Interviewer: The target is isochorismatase from Pseudoalteromonas, possibly a single domain of it: MSKLNETEIKKQLSDLMPFHQGEIHDSDNLIALGLDSMSILKLLNQWRSRGADVSFSALVEEPTLAAWKNKLLS

The starting antibody Fv, numbered sequentially along each chain, is: VH: EVQLVQSGAEVKKPGASVKVSCEASGYTLTNYLINWVRQATGQGPEWMGWMLPVIDLTGYAQKFQGRVTLTGDTSISTAYMELSSLRSEDTAVYYCARYPITITPGAVSAFDLWGRGTLVTVSS VL: DIVMTQSPSILSASVGDRVTITCRASQTVKSYLAWYQQKPAEAPKLLIYKASNLYSGVPSRFSGSGSGTEFTLTISSLQPDDFGIYYCQQNYDLLFNFGQGTKVEIK

Predicted starting complex, target first:
């Protein structure tokens, strides 16, 4: 199984949101912070290649760090 | 007009490869996946993979992983599907179709535009 | 992979009939379900997206309903132009699995 953890997820998100500075909090809306659909798709591909079973639509419907951690860190 | 224009029919022998093109016109590729779907006579459509040309990203159906290669060239608004090690079971019509990859609430989350199809016949 | 199963496989009907086609997903796709119509020798064309939204230019006699794992396509009064094959498709996870199809033919 993937060794995905919260620190890695935050790093990946930070790298894809060049206009956001500072910490990403659990309740932050990642789309509102500047994460676009192409970035979400890149992350999805990466996470799926490591065995994550996560849908694009699920990520878009609940675009918070908390919701994404729950889906990814099973 | 908004359309997907596919290359012409192909006849191939077993073991060969085929490369089908799909040219988008009348819209920008920026927020659209180009999907590839094949359909053998009397069968349902079978999704093969998607290509996002603007960032050179792909997603493949597991069944076709290793045999299909999807590429794109944004300078000519064209996506390509190459299928290798052809067998008679690969005889089908191959379609390209677009899917909007946007998070806008009104978006048409479906294949709203299809090419007319490219018949690929694999025979000895 | 999410397996999409349609029923019936073949549906014989007359002009004017109310036609209902069902589609079942092996796991939830929420509302991310599309319906397509295919005529002989043509590409499929979109009818319904996101389970219940009528695509632009599609006659209002077509409607879709359902969520989760169970979906229906209804044609309220079948017209001659409606004979063909209908496919459901999930697009919840961008792996775009299709159903096996339902042929609607003249009774």
């Amino acid at each position: 199984m993937s060794k995905l953890n919260e620190t890695e997820i935050k790093k990946q998100l930070s790298d894809l949101m060049p206009f956001h500075q500072g910490e990403i909090h659990d309740s932050d809306n990642l789309i509102a912070l500047g994460l676009d659909s192409m970035s979400i798709l890149k992350l999805l591909n990466q996470w799926r290649s490591r065995g994550a079973d996560v849908s694009f639509s699920a990520l878009v419907e609940e675009p918070t760090l908390a919701a994404w951690k729950n889906k990814l860190l099973s | 007009e908004v359309q997907l224009v596919q290359s012409g029919a192909e006849v191939k022998k077993p073991g060969a490869s085929v490369k089908v093109s799909c040219e988008a016109s009348g819209y920008t590729l920026t927020n659209y996946l180009i999907n590839w779907v094949r359909q053998a006579t009397g069968q349902g459509p079978e999704w093969m993979g998607w290509m996002l040309p603007v960032i050179d990203l792909t997603g493949y159906a597991q069944k076709f992983q290793g045999r299909v290669t999807l590429t794109g060239d944004t300078s000519i608004s064209t996506a390509y599907m190459e299928l290798s090690s052809l067998r008679s079971e690969d005889t089908a019509v191959y379609y390209c179709a677009r899917y909007p990859i946007t998070i806008t609430p009104g978006a048409v989350s479906a294949f709203d535009l299809w090419g007319r199809g490219t018949l690929v016949t694999v025979s000895s | 992979d999410i397996v999409m199963t349609q029923s019936p496989s073949i549906l014989s009907a007359s002009v004017g009939d109310r036609v209902t086609i069902t589609c079942r997903a092996s796991q939830t796709v929420k509302s991310y379900l599309a319906w397509y119509q295919q005529k002989p020798a043509e590409a499929p064309k979109l009818l319904i997206y996101k389970a219940s939204n009528l695509y632009s230019g599609v006659p209002s006699r077509f409607s879709g309903s359902g969520s989760g794992t169970e979906f229906t396509l209804t044609i309220s009064s079948l017209q001659p132009d409606d004979f063909g094959i209908y496919y459901c498709q999930q697009n919840y996870d961008l792996l775009f699995n299709f159903g096996q199809g339902t042929k609607v033919e003249i009774k």

Designer: Every structure and binding effect here is computed, not measured.

Interviewer: The first round pairs heavy I55Y with light K30Y. The isoleucine rests on the target's M38 and K42, and the lysine forms a salt bridge with its E61. Is the binder predicted to attach better?

Designer: No, less well. No reliable pose emerges. Losing the charge pair or crowding M38 could be responsible.

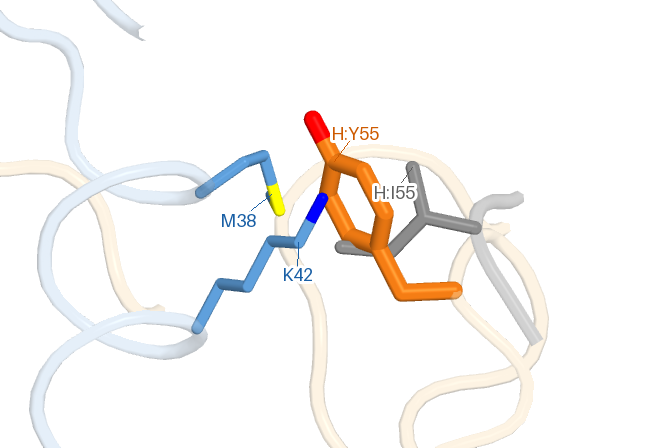
Heavy I55Y by target M38 and K42, with the old side chain gray, the new one orange and target residues blue. The close-ups each come from a single predicted structure, whose polar contacts are dashed; the text goes by what most predictions agree on, which may be fewer bonds.

Interviewer: Heavy T58 hydrogen-bonds through its backbone to target N45, while light Y32 lies against target S57 and E61, hydrogen-bonding to the latter. How do you rate heavy T58K with light Y32V?

Designer: Most likely harmful. Both new residues only graze those partners, and heavy I101 leaves target F56. Valine probably lacks the reach, and has no hydroxyl.

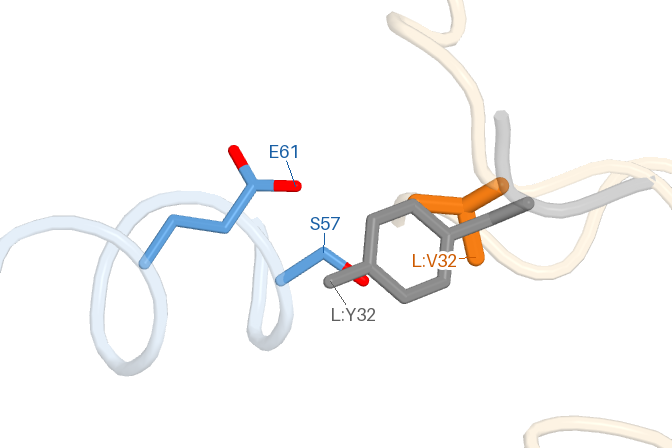
Light Y32V by target S57 and E61.

Interviewer: Heavy L33 brushes target L41, and heavy L57 covers target L41, K42 and N45. Would heavy L33R with L57I bind any differently?

Designer: Yes, far more weakly in the prediction, with no dependable pose. A charge beside greasy L41 may be costly, though isoleucine's different branching could also matter.

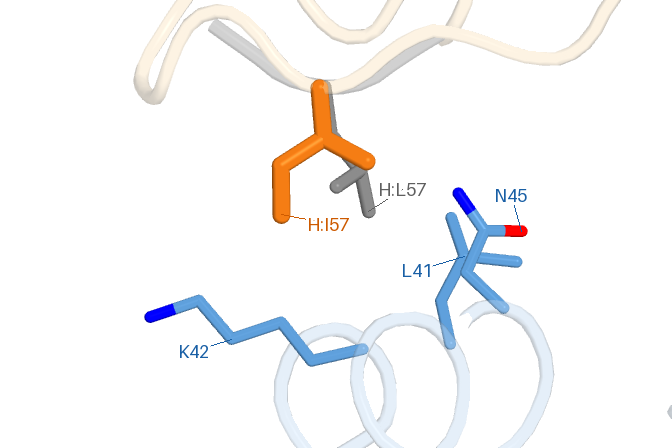
Heavy L57I overlaid on the parent's pose, with target L41, K42 and N45.

Interviewer: Heavy V54 touches target M38. Light Y92 packs and hydrogen-bonds with target S55 and S57. Is weaker binding predicted for heavy V54N with light Y92L?

Designer: No, comparable binding is expected, so the parent sequence stays. Both contacts fade, but light D93 gains hydrogen bonds to target S55 and S57, perhaps compensating.

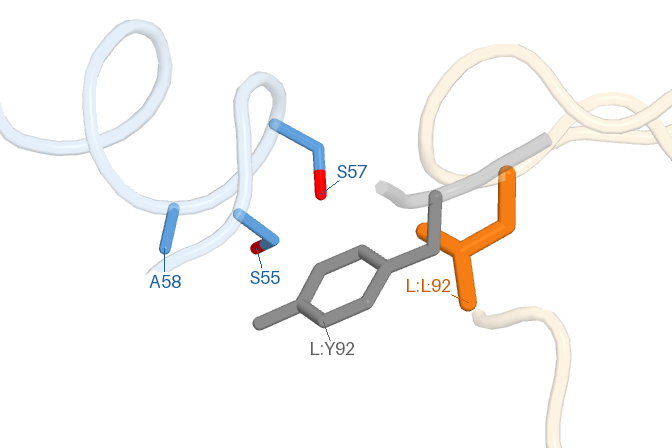
Light Y92L by target S55, S57 and A58.

Interviewer: Heavy W50 leans on target L41 and N45. Good or bad for binding: heavy W50V with light Y32R, replacing the tyrosine at target S57 and E61?

Designer: Bad, by prediction. Arginine keeps the S57 contact and forms a salt bridge with E61, but valine loses touch with the target, and heavy I101 leaves target F56. The charge pair apparently cannot offset losing two aromatic rings.

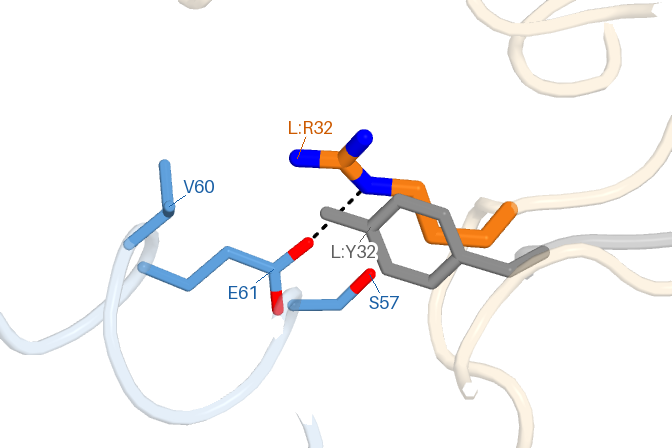
Light Y32R by target S57, V60 and E61.

Interviewer: Heavy N31 skims target S37 and M38, and heavy L33 skims target L41. Does the binder do better with heavy N31V and L33W?

Designer: No, it is predicted to bind far worse, with no trustworthy pose. Both large replacements for heavy L33 fare badly, suggesting limited room, though each has a companion swap.

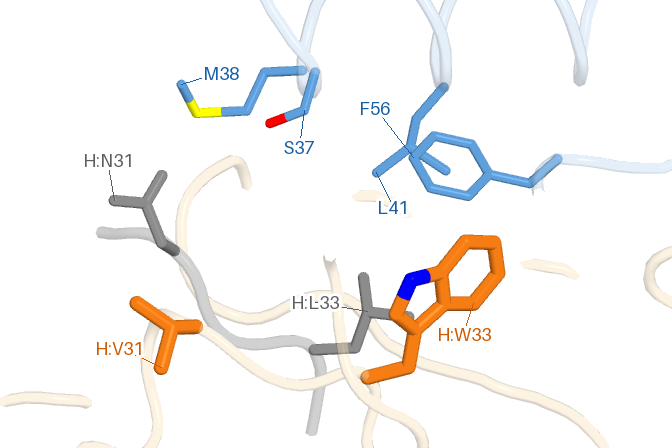
Heavy L33W and N31V by target S37, M38, L41 and F56.

Interviewer: Take heavy I55P, at target M38 and K42, with light L95T, where leucine just reaches target R48. Can you say whether attachment improves?

Designer: No, it is expected to weaken. Proline keeps M38 but loses K42, and threonine makes no lasting contact. Light D93 gains a salt bridge with R48, but lost heavy-chain contacts at target M38, L41 and N45 may outweigh it.

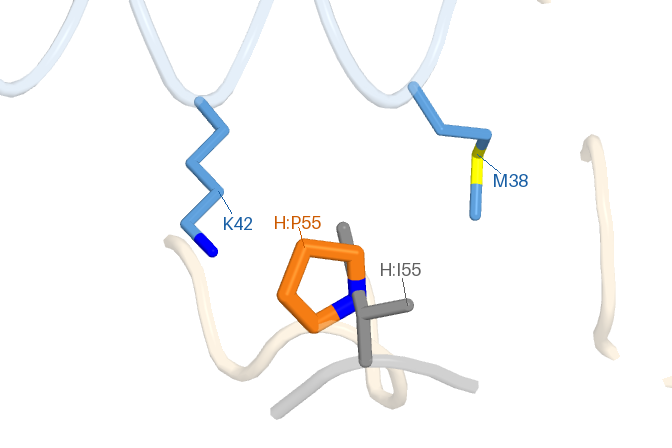
Heavy I55P by target M38 and K42.

Interviewer: Neither heavy T104 nor heavy S109, in CDR-H3, consistently touches the target. How do you rate heavy T104Y with S109T?

Designer: Most likely neutral, and neither is kept. The new side chains also miss the target, which probably explains it.

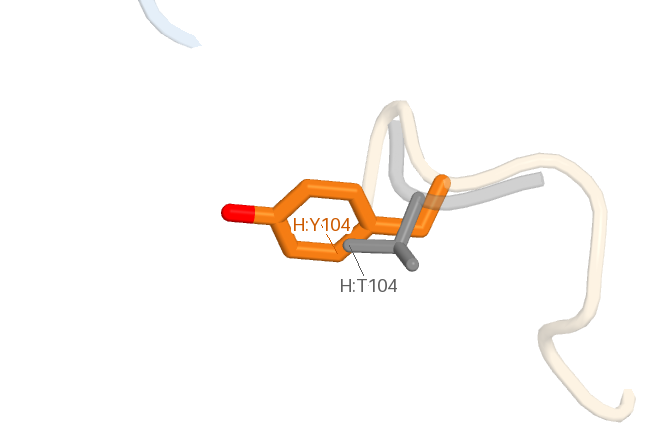
Heavy T104Y, with no target residue close enough to show.

Interviewer: Would heavy I55V with light Y32T change binding? These replace the residues on target M38 and K42, and on target S57 and E61, respectively.

Designer: Yes, predicted binding is much weaker, without a convincing pose. Shortening both side chains plausibly loosens two separate patches at once.

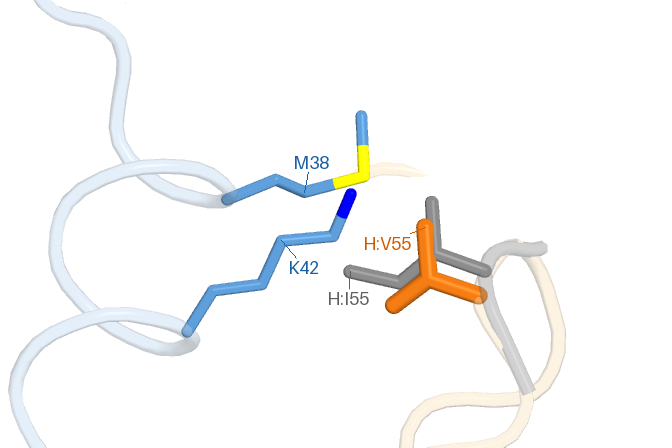
Heavy I55V by target M38 and K42.

Interviewer: Now heavy I55V comes with heavy L57Y. The original pair spans target M38, L41, K42 and N45. Is weaker binding expected?

Designer: Yes, far weaker binding is predicted, and the pose is unresolved. This target helix may need closely fitted aliphatic side chains, but I cannot separate the swaps.

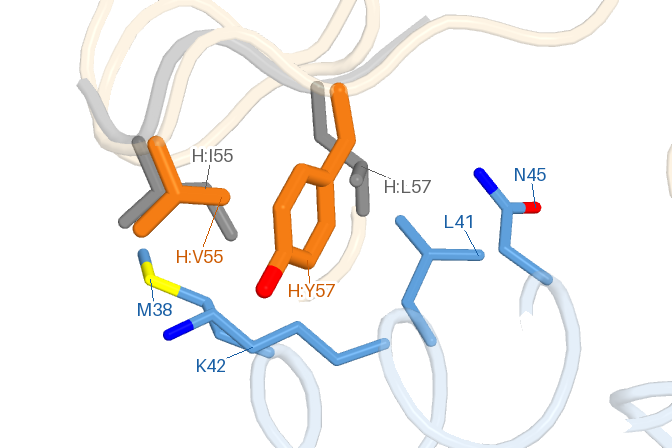
Heavy L57Y and I55V overlaid on the parent's pose, with target M38, L41, K42 and N45.

Interviewer: Good or bad: light L95I alone, changing the CDR-L3 leucine that grazes target R48?

Designer: Good, as modelled, and it enters the parent sequence. Isoleucine makes no steady contact, so the effect looks indirect. Light D93 gains a salt bridge with target R48 and a hydrogen bond to the backbone of target F56. Heavy L52 meets target M38, while heavy W50 leaves target L41. The loop may sit better, though the threonine variant gains those same D93 bonds, so they guarantee nothing.

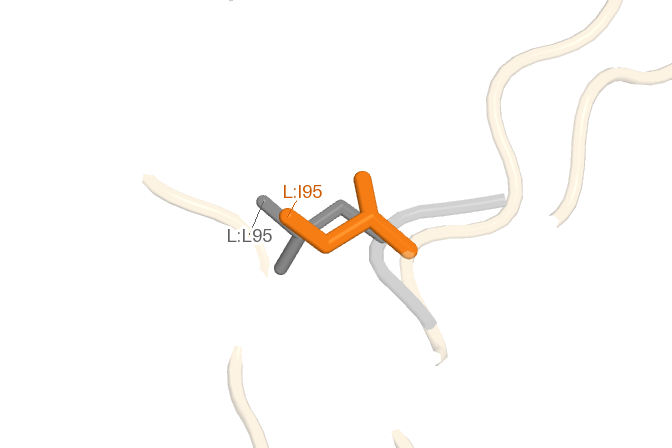
Light L95I, with the earlier binder overlaid on the new pose and no target residue close enough to show.

Interviewer: Heavy V54 now has no regular target contact, and light Y92 touches target S55 and S57, hydrogen-bonding to S55. Is modelled binding better with heavy V54T and light Y92W?

Designer: Yes, it is predicted to be better, and both are kept. Threonine brushes target M38, while tryptophan spreads over target S57, A58 and E61. The broader ring plausibly covers more of that helix than tyrosine or leucine can, although its contribution is not isolated.

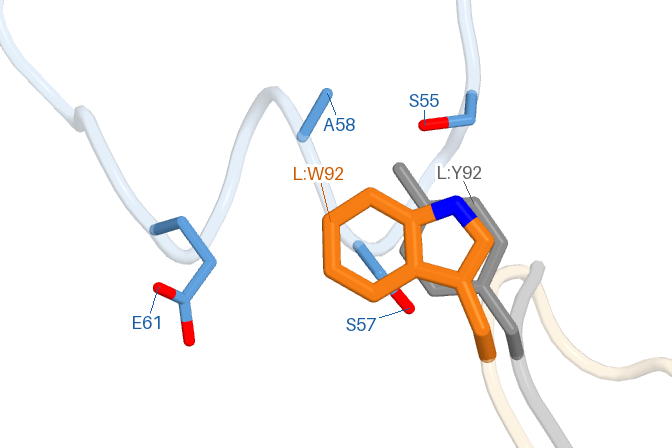
Light Y92W by target S55, S57, A58 and E61.

Interviewer: Light K30 and Y32 both engage target E61, by salt bridge and hydrogen bond. Does attachment improve with light K30N and Y32D?

Designer: No, computed binding is far worse. Asparagine still hydrogen-bonds to E61, but the salt bridge is gone and aspartate puts a negative charge beside the glutamate. Repulsion is a likely contributor.

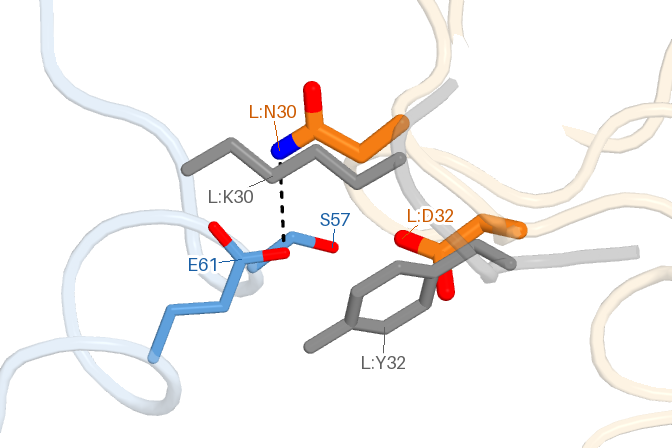
Light Y32D and K30N by target S57 and E61.

Interviewer: Heavy L57 now rests on target N45. Heavy I101 sits against target S37, L41 and F56, with a backbone hydrogen bond to S37. How do you rate heavy L57Q with I101D?

Designer: Most likely very harmful. No credible pose appears. Burying aspartate against leucine and phenylalanine should be costly, though the glutamine may contribute.

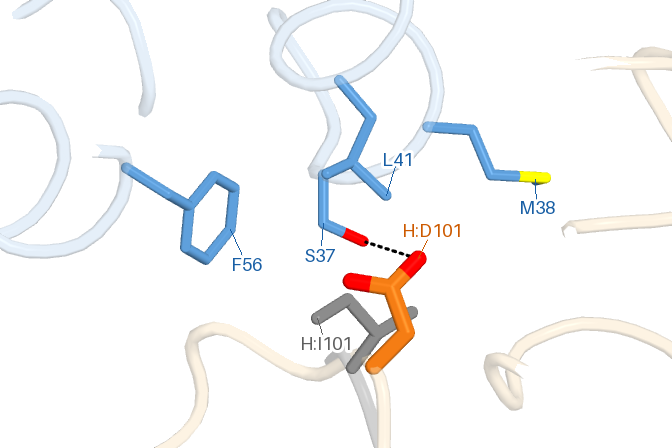
Heavy I101D by target S37, M38, L41 and F56.

Interviewer: Heavy P100 makes no steady target contact, and light N91 only skims target S57. Would heavy P100D with light N91H bind differently?

Designer: Yes, more strongly in the prediction, so both join the parent sequence. Aspartate stays off the target and histidine still skims S57. The contacts don't explain the gain.

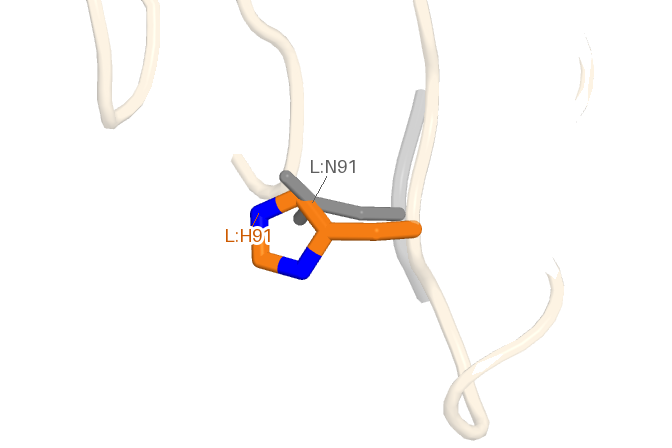
Light N91H, with no target residue close enough to show.

Interviewer: Heavy L52 touches target M38. Light D93 pairs with target R48, rests on S55 and hydrogen-bonds with F56 and S57. Is weaker binding predicted for heavy L52I with light D93T?

Designer: Yes, much weaker binding is expected. Isoleucine keeps M38 and adds target L41, but threonine merely brushes S55. Losing the aspartate's polar network seems the likelier cause.

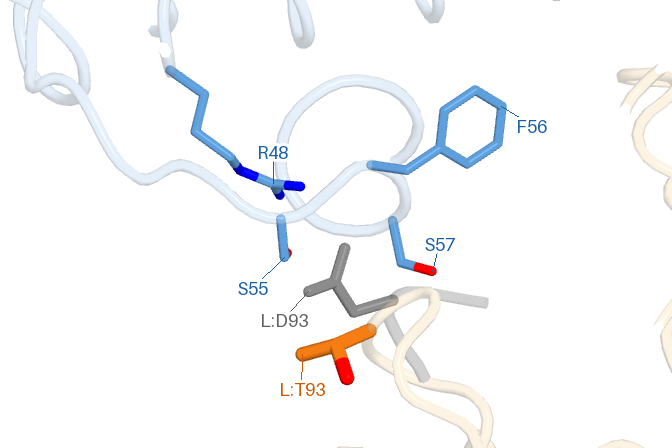
Light D93T by target R48, S55, F56 and S57.

Interviewer: Good or bad: heavy L52R alone, replacing that leucine on target M38?

Designer: Very bad, by prediction. Arginine still touches M38, and heavy W50 regains target L41, so lost contacts don't explain it. A positive charge may be unwelcome on this greasy patch near target K42.

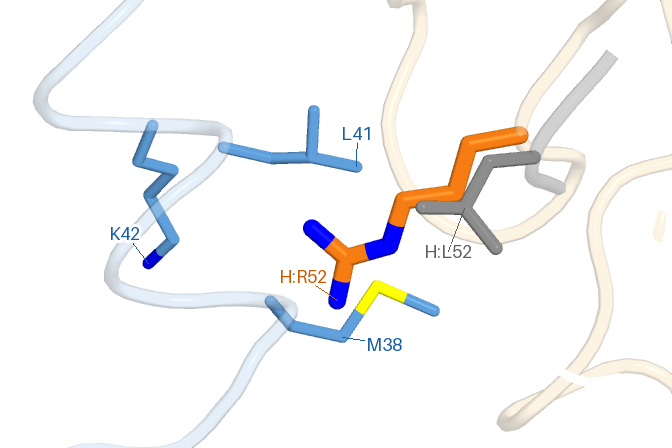
Heavy L52R by target M38, L41 and K42.

Interviewer: Is computed binding better with heavy L52W and light Y32N, replacing the leucine on target M38 and the tyrosine on target S57 and E61?

Designer: No, it is predicted to be worse. Tryptophan reaches target S37, M38 and L41, but heavy L57 leaves target N45. Asparagine hydrogen-bonds to E61 without the ring's packing, and light K30 loses its salt bridge. The added bulk may displace neighbouring contacts.

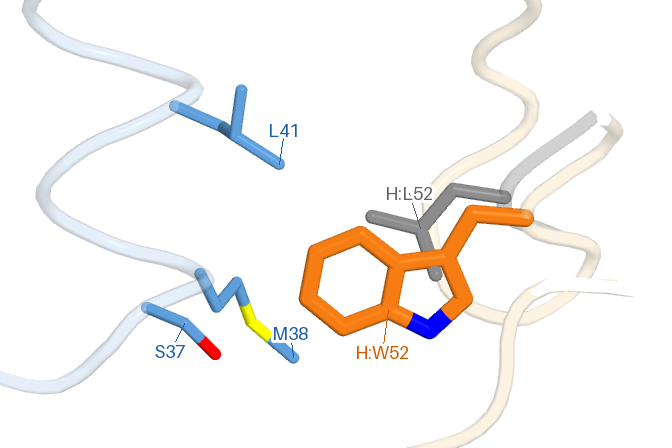
Heavy L52W by target S37, M38 and L41.

Interviewer: Which design comes out best?

Designer: The one with heavy V54T and P100D plus light N91H, Y92W and L95I, predicted to bind far better than the start, with a confidently modelled interface: VH: EVQLVQSGAEVKKPGASVKVSCEASGYTLTNYLINWVRQATGQGPEWMGWMLPTIDLTGYAQKFQGRVTLTGDTSISTAYMELSSLRSEDTAVYYCARYDITITPGAVSAFDLWGRGTLVTVSS VL: DIVMTQSPSILSASVGDRVTITCRASQTVKSYLAWYQQKPAEAPKLLIYKASNLYSGVPSRFSGSGSGTEFTLTISSLQPDDFGIYYCQQHWDLIFNFGQGTKVEIK

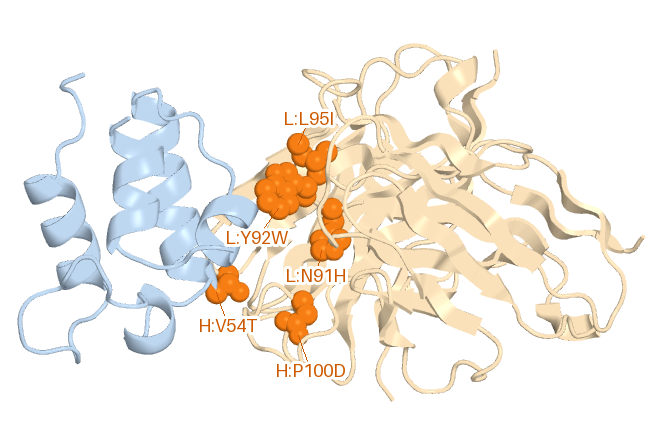
The final complex, with the target pale blue, the binder pale orange and changed side chains as orange spheres.

Interviewer: What does this target want from a binder?

Designer: The predictions favor aliphatic side chains on its hydrophobic face: heavy L52 and I55 on target M38, heavy L57 on L41 and N45, heavy I101 and light L94 on L41 and F56, and heavy I103 on I31 and V60.

Beside that face, they favor complementary charges, with light D93 at target R48 and light K30 at target E61, and aromatic rings, light Y32 and W92, over target S57 and E61. Isoleucine is preferred at light position 95, apparently as indirect support.

They disfavor charges on the hydrophobic face, an acid beside target E61, bulk at heavy position 33 and shorter side chains at heavy 55 or light 32. Most of this rests on paired swaps, so individual preferences remain inferences.